Substitutions in a nanobody directed at a C40 family peptidase

The site on this C40 family peptidase from Bacillota posed a problem of mixed chemistry. Nonpolar side chains from helix and strand lay beside acidic groups, amides and loop backbone, so a binder had to cover hydrophobic surface without leaving polar groups unsatisfied. The binder was a 114-residue nanobody (VHH).

Target sequence: MGVPYVWGGTAPDGWDCSGYTQYVMKENGITIPRTAVEQYNTGTAVNKTDLKAGDLVFFTTYKPGASHVGFYMGDGKFIHASSAAKEVTINSLSEDYYTQHYIGARRYIQ

Starting nanobody sequence: QVQLQESGGGLVQAGGSLRLSCAASGSVSGLFRMGWYRQAPGKQREFVAISRAVGTEYAGSVKGRFTISRDNAKNTVYLQMNSLEPEDTAVYYCNVAVFGFQYWGQGTQVTVSA

A model of the two together, with the target as the first chain:
């Protein structure tokens, strides 16, 4: 992944998690809200067993509620702008941290 | 990692038609956009057409003559080029963006003779 990531960024020269998802959705012709909380409150709820690539997956991290978001990629993996990695990275939903912190998913593309 | 395979280029007389294909393989599931750019000798690469999950766009110079379509089951984008003119002569490049990361094909030559 070659794009630099900056906490709070919303542009190609830096993104936070929900800025990254908003950017990708815009590049696909879809408008979604700016914040992870609003992204979680919008869109069609999806059960974890029904995930499809392109669904948004949400976690509770540094604060209560939907504080982190990424895209499900299929095969139990998701892609997200990670402050820990300071870049867009891929993780597995089966990692202990992400299993324990998962709160739900939303679908914006049918 | 995404791999792109372009096909359909060639030589055609003015007024003729060609259909370009670009098949994407690898990690292409989910959100992706696919499109075509072209580069004529001595010119900068320019936008031709793009297909997003929602919507399409065309460069003004090809609107009404070229049609982009996609087959999501095959992760393939097509460019139907009708009423070709000598000015359409260029190397045509497939571009795919998957979750914000861009990939480029090697290009296919289209030559339109008078």
């Amino acid at each position: 992944m070659g794009v630099p990531y900056v906490w709070g960024g919303t542009a190609p020269d830096g993104w936070d998690c929900s800025g990254y998802t908003q950017y990708v959705m815009k590049e696909n012709g879809i408008t979604i809200p700016r914040t992870a909380v609003e992204q979680y409150n919008t869109g069609t709820a999806v059960n974890k067993t029904d995930l499809k690539a392109g669904d948004l997956v949400f976690f509770t991290t540094y604060k209560p509620g939907a504080s982190h978001v990424g895209f499900y990629m299929g095969d139990g993996k998701f892609i997200h702008a990670s402050s820990a990695a300071k870049e867009v990275t891929i993780n597995s939903l089966s990692e202990d941290y992400y299993t324990q912190h998962y709160i739900g998913a939303r679908r914006y593309i049918q | 990692q995404v791999q792109l395979q372009e096909s359909g280029g060639g030589l055609v007389q003015a007024g003729g038609s060609l259909r370009l294909s670009c098949a994407a393989s690898g990690s292409v599931s989910g959100l992706f956009r696919m499109g075509w750019y072209r580069q004529a000798p001595g010119k900068q690469r320019e936008f031709v057409a793009i297909s997003r999950a929602v919507g399409t766009e065309y460069a003004g110079s090809v609107k009404g003559r070229f049609t982009i379509s996609r087959d999501n089951a095959k992760n393939t984008v097509y460019l139907q080029m009708n009423s070709l003119e000598p000015e359409d002569t260029a190397v045509y490049y497939c571009n795919v963006a998957v979750f914000g990361f861009q990939y480029w094909g090697q290009g296919t030559q289209v030559t339109v003779s008078a």

Every structure and every statement about binding here came from a computed prediction of the interface, with nothing measured. Residues are numbered sequentially along each chain, without an antibody numbering scheme, and substitutions always refer to the binder.

At the start, binder L31 in CDR1 lay against target M25, N28, G54, F71 and I109, and binder R33 formed a salt bridge with target E27. CDR2 ran alongside target residues 27 to 30. In CDR3, F99 rested on target G54, F71, M73 and I79, with a backbone hydrogen bond to target Y20.

Step 1 combined G to K at position 30, F to A at position 99 and G to I at position 100, and was predicted to be strongly damaging. No reliable binding geometry emerged. Alanine removed the ring that had covered target F71, M73 and I79, while larger residues replaced glycines lying near the target. Either lost burial or crowding could have been responsible.

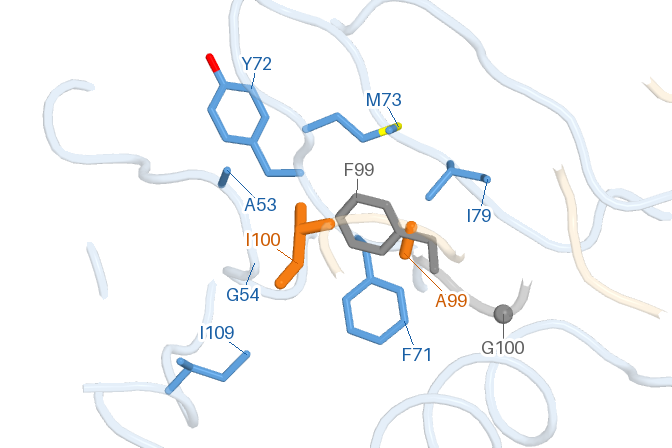
F to A at position 99 and G to I at position 100 near target F71, M73 and I79, with old side chains gray, new ones orange and target residues blue. Dashes in these pictures mark polar contacts in a single prediction; only those that persist from model to model count as bonds in the text.

In step 2, S to M at position 29, L to G at position 31 and F to P at position 101 were together predicted to be severely damaging. M29 traded a hydrogen bond to the target M73 backbone for contact with target A53, and P101 met target W7 instead of I79 and V88. G31 only grazed the patch that leucine had filled, plausibly the largest loss.

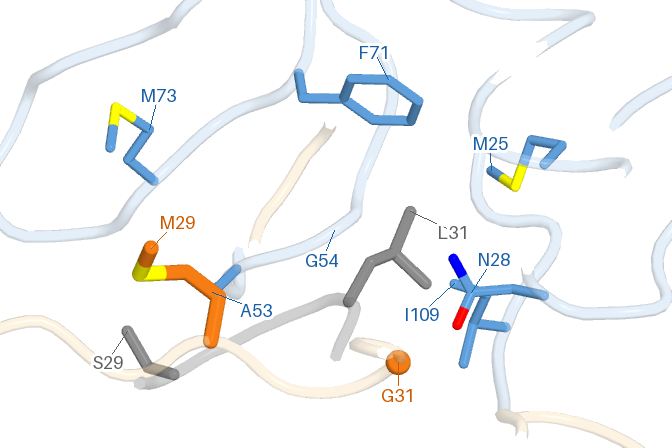
L to G at position 31 and S to M at position 29, with target M25, N28, A53, F71 and I109.

Step 3 made S to Y at position 29, L to F at position 31 and A to V at position 53, a set predicted to be advantageous. Y29 gave up the serine hydrogen bond but lay against target A53 and M73. F31 gained target V24 and A53 while leaving M25, and binder V53 in CDR2 reached target I109. Fuller nonpolar coverage probably helped, although no substitution could be credited alone. All three were carried forward.

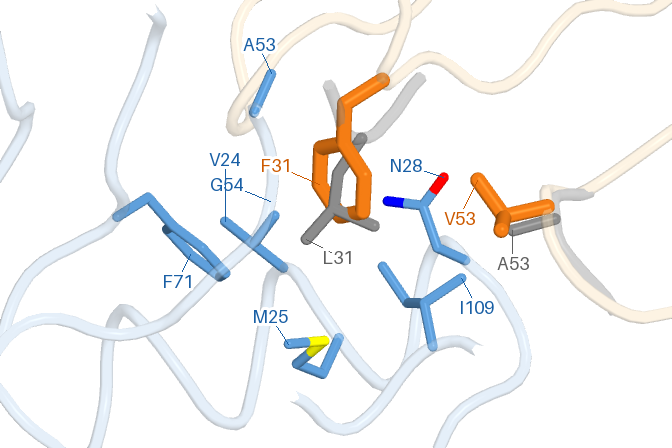
L to F at position 31 and A to V at position 53, with target V24, N28, F71 and I109.

R to I at position 33 with F to L at position 99, in step 4, was predicted to be strongly damaging relative to the best design so far. Isoleucine still touched target E27 but could not form the salt bridge. Leucine kept target F71 and the bond to Y20, yet lost M73 and I79. Charge pairing and nonpolar coverage had thus been reduced together.

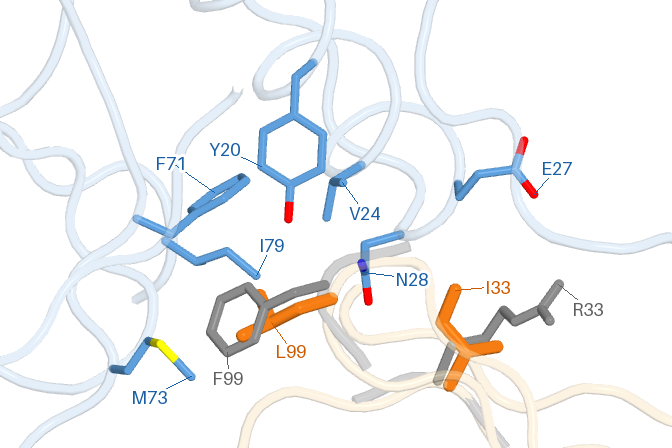
F to L at position 99 and R to I at position 33, with target E27, F71, M73 and I79.

Step 5, V to L at position 28 in CDR1, was predicted to be tolerated, with essentially no change. Neither side chain made a lasting contact with the target, which suited a peripheral position. Valine was retained.

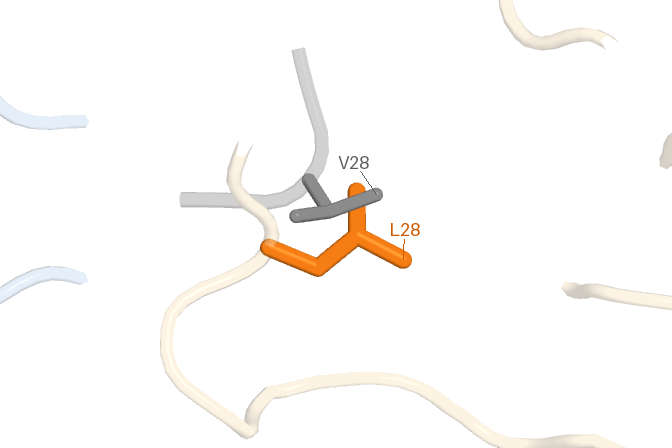
V to L at position 28, with no target residue close enough to be drawn.

For step 6, F to L at position 99 and G to L at position 100, the prediction was strongly damaging. The complex could not be placed with confidence. Since L99 had still allowed a defined complex in step 4, crowding near target V24 by the new side chain at position 100 was a reasonable suspicion.

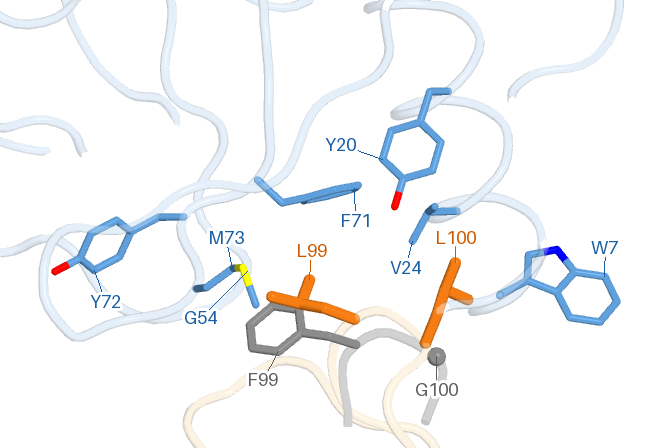
F to L at position 99 and G to L at position 100, with target Y20, V24, F71 and M73.

Step 7 paired Y to W at position 29 with F to Y at position 99 and was predicted to be tolerated, without net gain. W29 kept target A53 but lost M73. Y99 preserved the contacts of phenylalanine and added a hydrogen bond to the target Y72 backbone. The pair was not adopted.

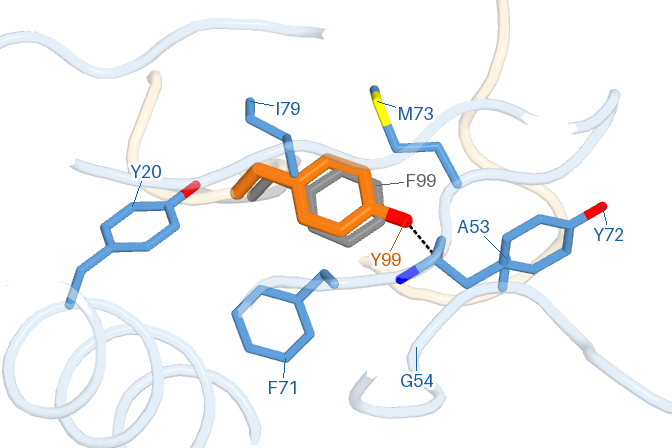
F to Y at position 99, with target Y20, F71, Y72, M73 and I79.

On its own, in step 8, F to Y at position 99 was predicted to be advantageous. The ring still covered target F71, M73 and I79, and the hydroxyl offered a partner to the Y72 backbone, probably explaining the gain. By comparison, W29 appeared to have cancelled this benefit in step 7. Y99 joined the best design so far, in which binder Y29 also hydrogen-bonded to target D75.

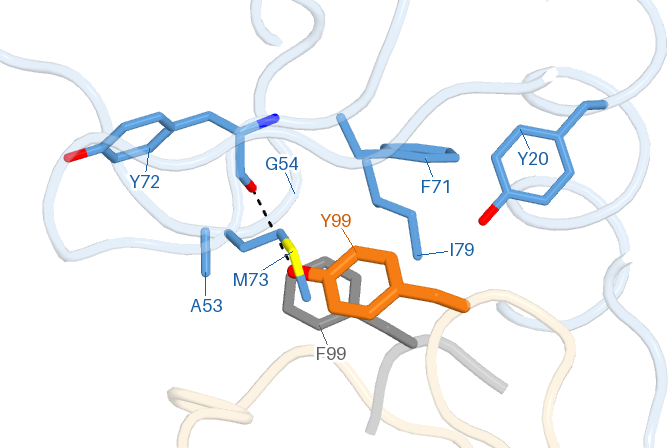
F to Y at position 99, beside target F71, Y72, M73 and I79.

Step 9 comprised Y to S at position 29, F to L at position 31 and M to S at position 34, and was predicted to be damaging. S29 lost the bond to target D75, and L31 no longer reached target A53 and G54. Position 34 had no persistent target contact in either form. Thinner coverage by CDR1 was the likely cause, though an effect of S34 on the nanobody fold could not be excluded.

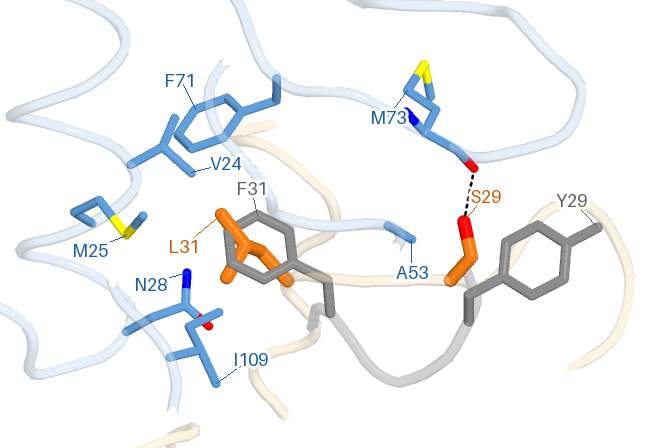
F to L at position 31 and Y to S at position 29, with target V24, A53, F71 and M73.

F to H at position 31, R to K at position 52 and V to H at position 53 made up step 10, predicted to be severely damaging. H31 hydrogen-bonded to the target G54 backbone but lost V24, A53 and I109. K52 lacked arginine's bond to the target E27 backbone, H53 lost valine's backbone bond to target N28, and the binder shifted. New hydrogen bonds apparently did not compensate for placing polar rings on largely nonpolar surface.

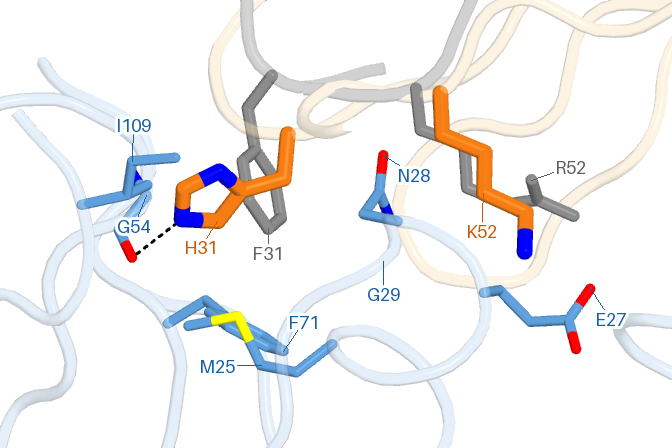
F to H at position 31 and R to K at position 52, with target E27, N28, G54 and F71.

In step 11, S to N at position 27, Y to H at position 29 and F to Y at position 101 were predicted to be tolerated. Position 27 stayed marginal, and Y101 met target Y5 and V88 as phenylalanine had. H29 kept target A53 but lost G74 and D75, suggesting that the D75 bond was dispensable. None was kept.

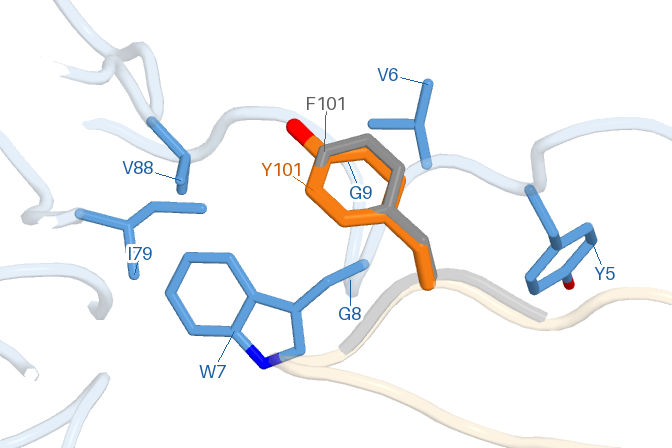
F to Y at position 101, with target Y5, W7, I79 and V88.

Step 12 joined F to L at position 31, V to T at position 54 and G to V at position 100, and was predicted to be strongly damaging. No dependable model of the complex resulted. L31 had been compatible with a defined complex before, so suspicion fell on the added hydroxyl near target I30 or on the branched side chain where glycine had skirted target Y23, V24 and E27.

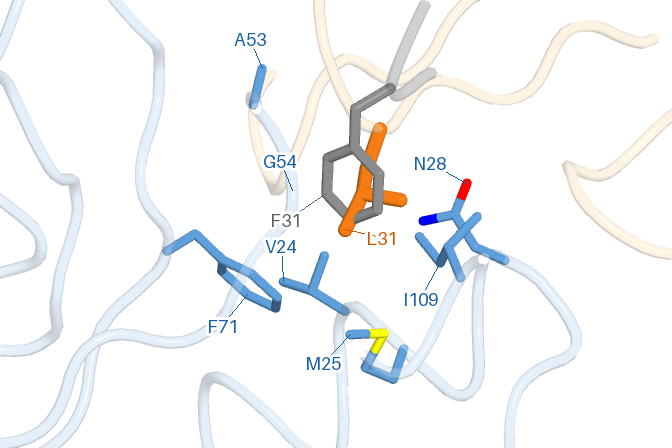
F to L at position 31, with target V24, M25, F71 and I109.

The substitutions of step 13, S to D at position 27, Y to D at position 29 and Y to L at position 99, were predicted to be severely damaging. The aspartates made almost no contact and may have been repelled by target D75, which both replaced residues had approached. L99 lost target M73 and the Y72 bond, and the binder moved.

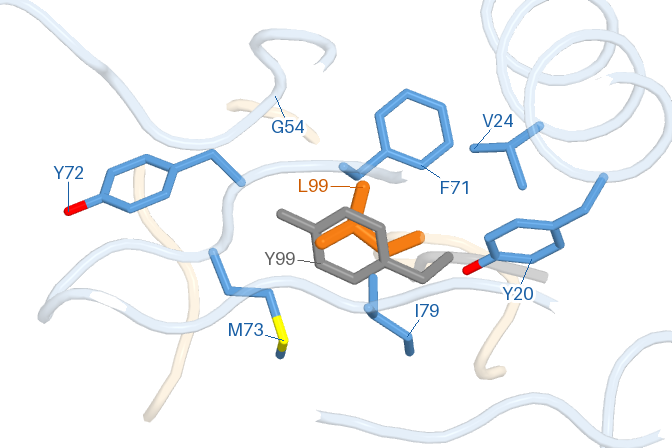
Y to L at position 99, with target F71, Y72, M73 and I79.

Step 14, V to D at position 28 with F to Y at position 101, was also predicted to be strongly damaging. D28 only brushed target M73, but neighboring binder Y29 lost target A53 and its bond to D75. Y101 kept target V88 and exchanged Y5 for M1. Because Y101 had been accommodated in step 11, a disturbance of CDR1 by aspartate seemed the likelier cause.

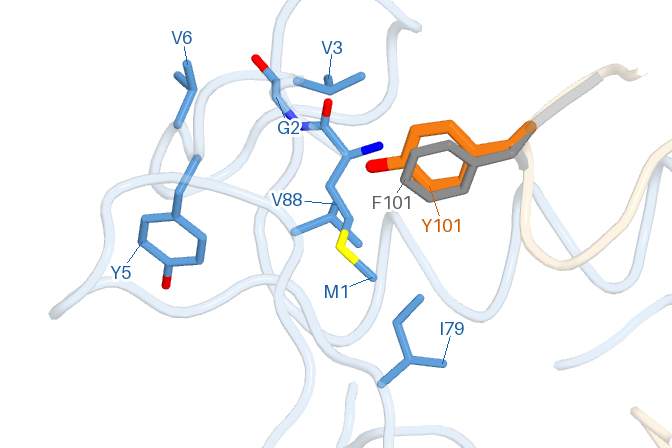
F to Y at position 101, with target M1, Y5, I79 and V88.

G to D at position 100, made alone in step 15, was predicted to be damaging. Aspartate gained hydrogen bonds to target Y20 and the M1 backbone. However, the binder shifted, its Y99 lost the backbone bond to target Y20, and its F31 left target N28. A side chain here seemed to gain contacts at the expense of the existing fit.

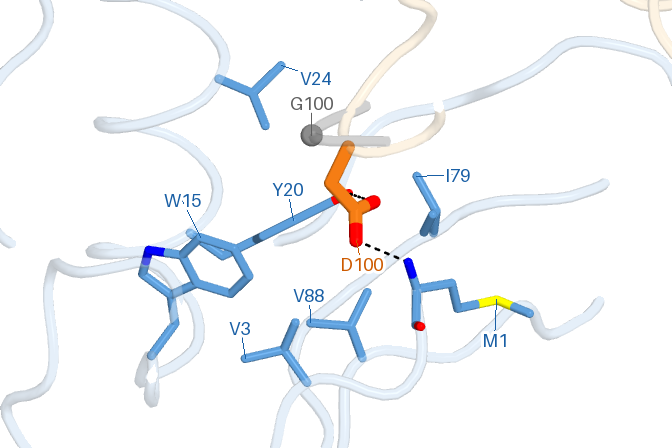
G to D at position 100, with target M1, Y20 and V24.

Step 16 combined Y to S at position 29 with R to L at position 52, and the prediction was again damaging. Serine gave up target G74 and D75. Leucine still touched target N28 but lost G29 and had no side-chain donor for the E27 backbone. The two losses could not be separated.

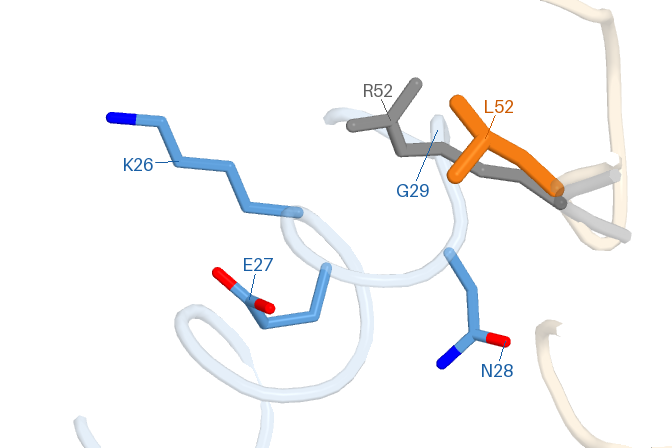
R to L at position 52, with target E27, N28 and G29.

In step 17, F to Y at position 101 alone was predicted to be tolerated, with no appreciable change. The ring moved from target Y5 and V88 to P4 and V6, suggesting a loosely held position. This pointed further toward D28 as the liability in step 14. Phenylalanine was retained.

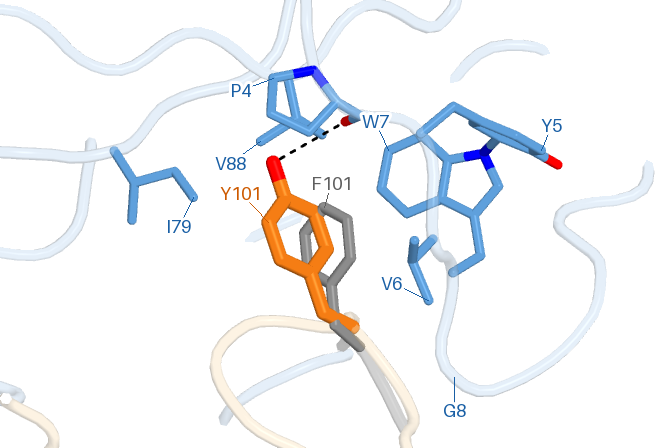
F to Y at position 101, with target P4, Y5, V6 and V88.

Step 18 made V to L at position 28 and A to E at position 97 in CDR3, and was predicted to be advantageous. L28, like valine, only grazed target A53. E97 lay against target E27, which alanine had scarcely reached, but brought like charges together, so the contacts did not readily explain the gain. The neutral result of step 5 hinted that E97 mattered more, although that came from an earlier design. Both substitutions were kept.

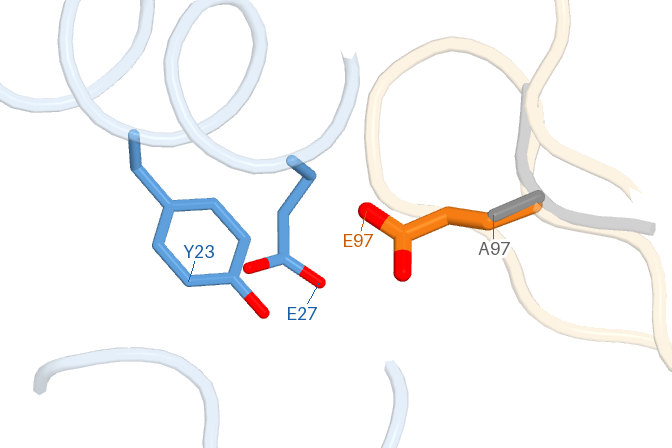
A to E at position 97, with target Y23 and E27.

This design was the best overall, with a confidently modelled interface and predicted binding far better than at the start. It differed from the starting nanobody by L28, Y29, F31, V53, E97 and Y99.

Final nanobody sequence: QVQLQESGGGLVQAGGSLRLSCAASGSLYGFFRMGWYRQAPGKQREFVAISRVVGTEYAGSVKGRFTISRDNAKNTVYLQMNSLEPEDTAVYYCNVEVYGFQYWGQGTQVTVSA

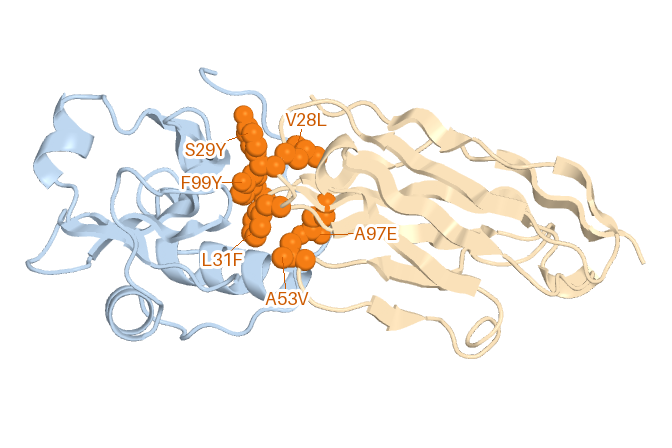
The whole final complex, with the target pale blue, the binder pale orange and side chains differing from the start as orange spheres.

The predictions favored an interface carried by aromatic side chains at binder positions 31 and 99. Phenylalanine at 31 covered the patch around target V24, M25, F71 and I109. Tyrosine at 99 covered target F71, M73 and I79 and was the only individually demonstrated gain, although its Y72 bond was absent from the final model. The favored designs also had tyrosine at 29, arginines at 33 and 52 facing target E27, and valines at 53 and 54 along target N28 to I30, with most of this support coming from combined substitutions. Position 101 accepted either phenylalanine or tyrosine, and E97 was favored only alongside L28.

The predictions argued for keeping glycine at position 100, and against smaller or more polar replacements for F31, nonaromatic residues at 99, loss of either arginine, and aspartates at binder positions 27 to 29.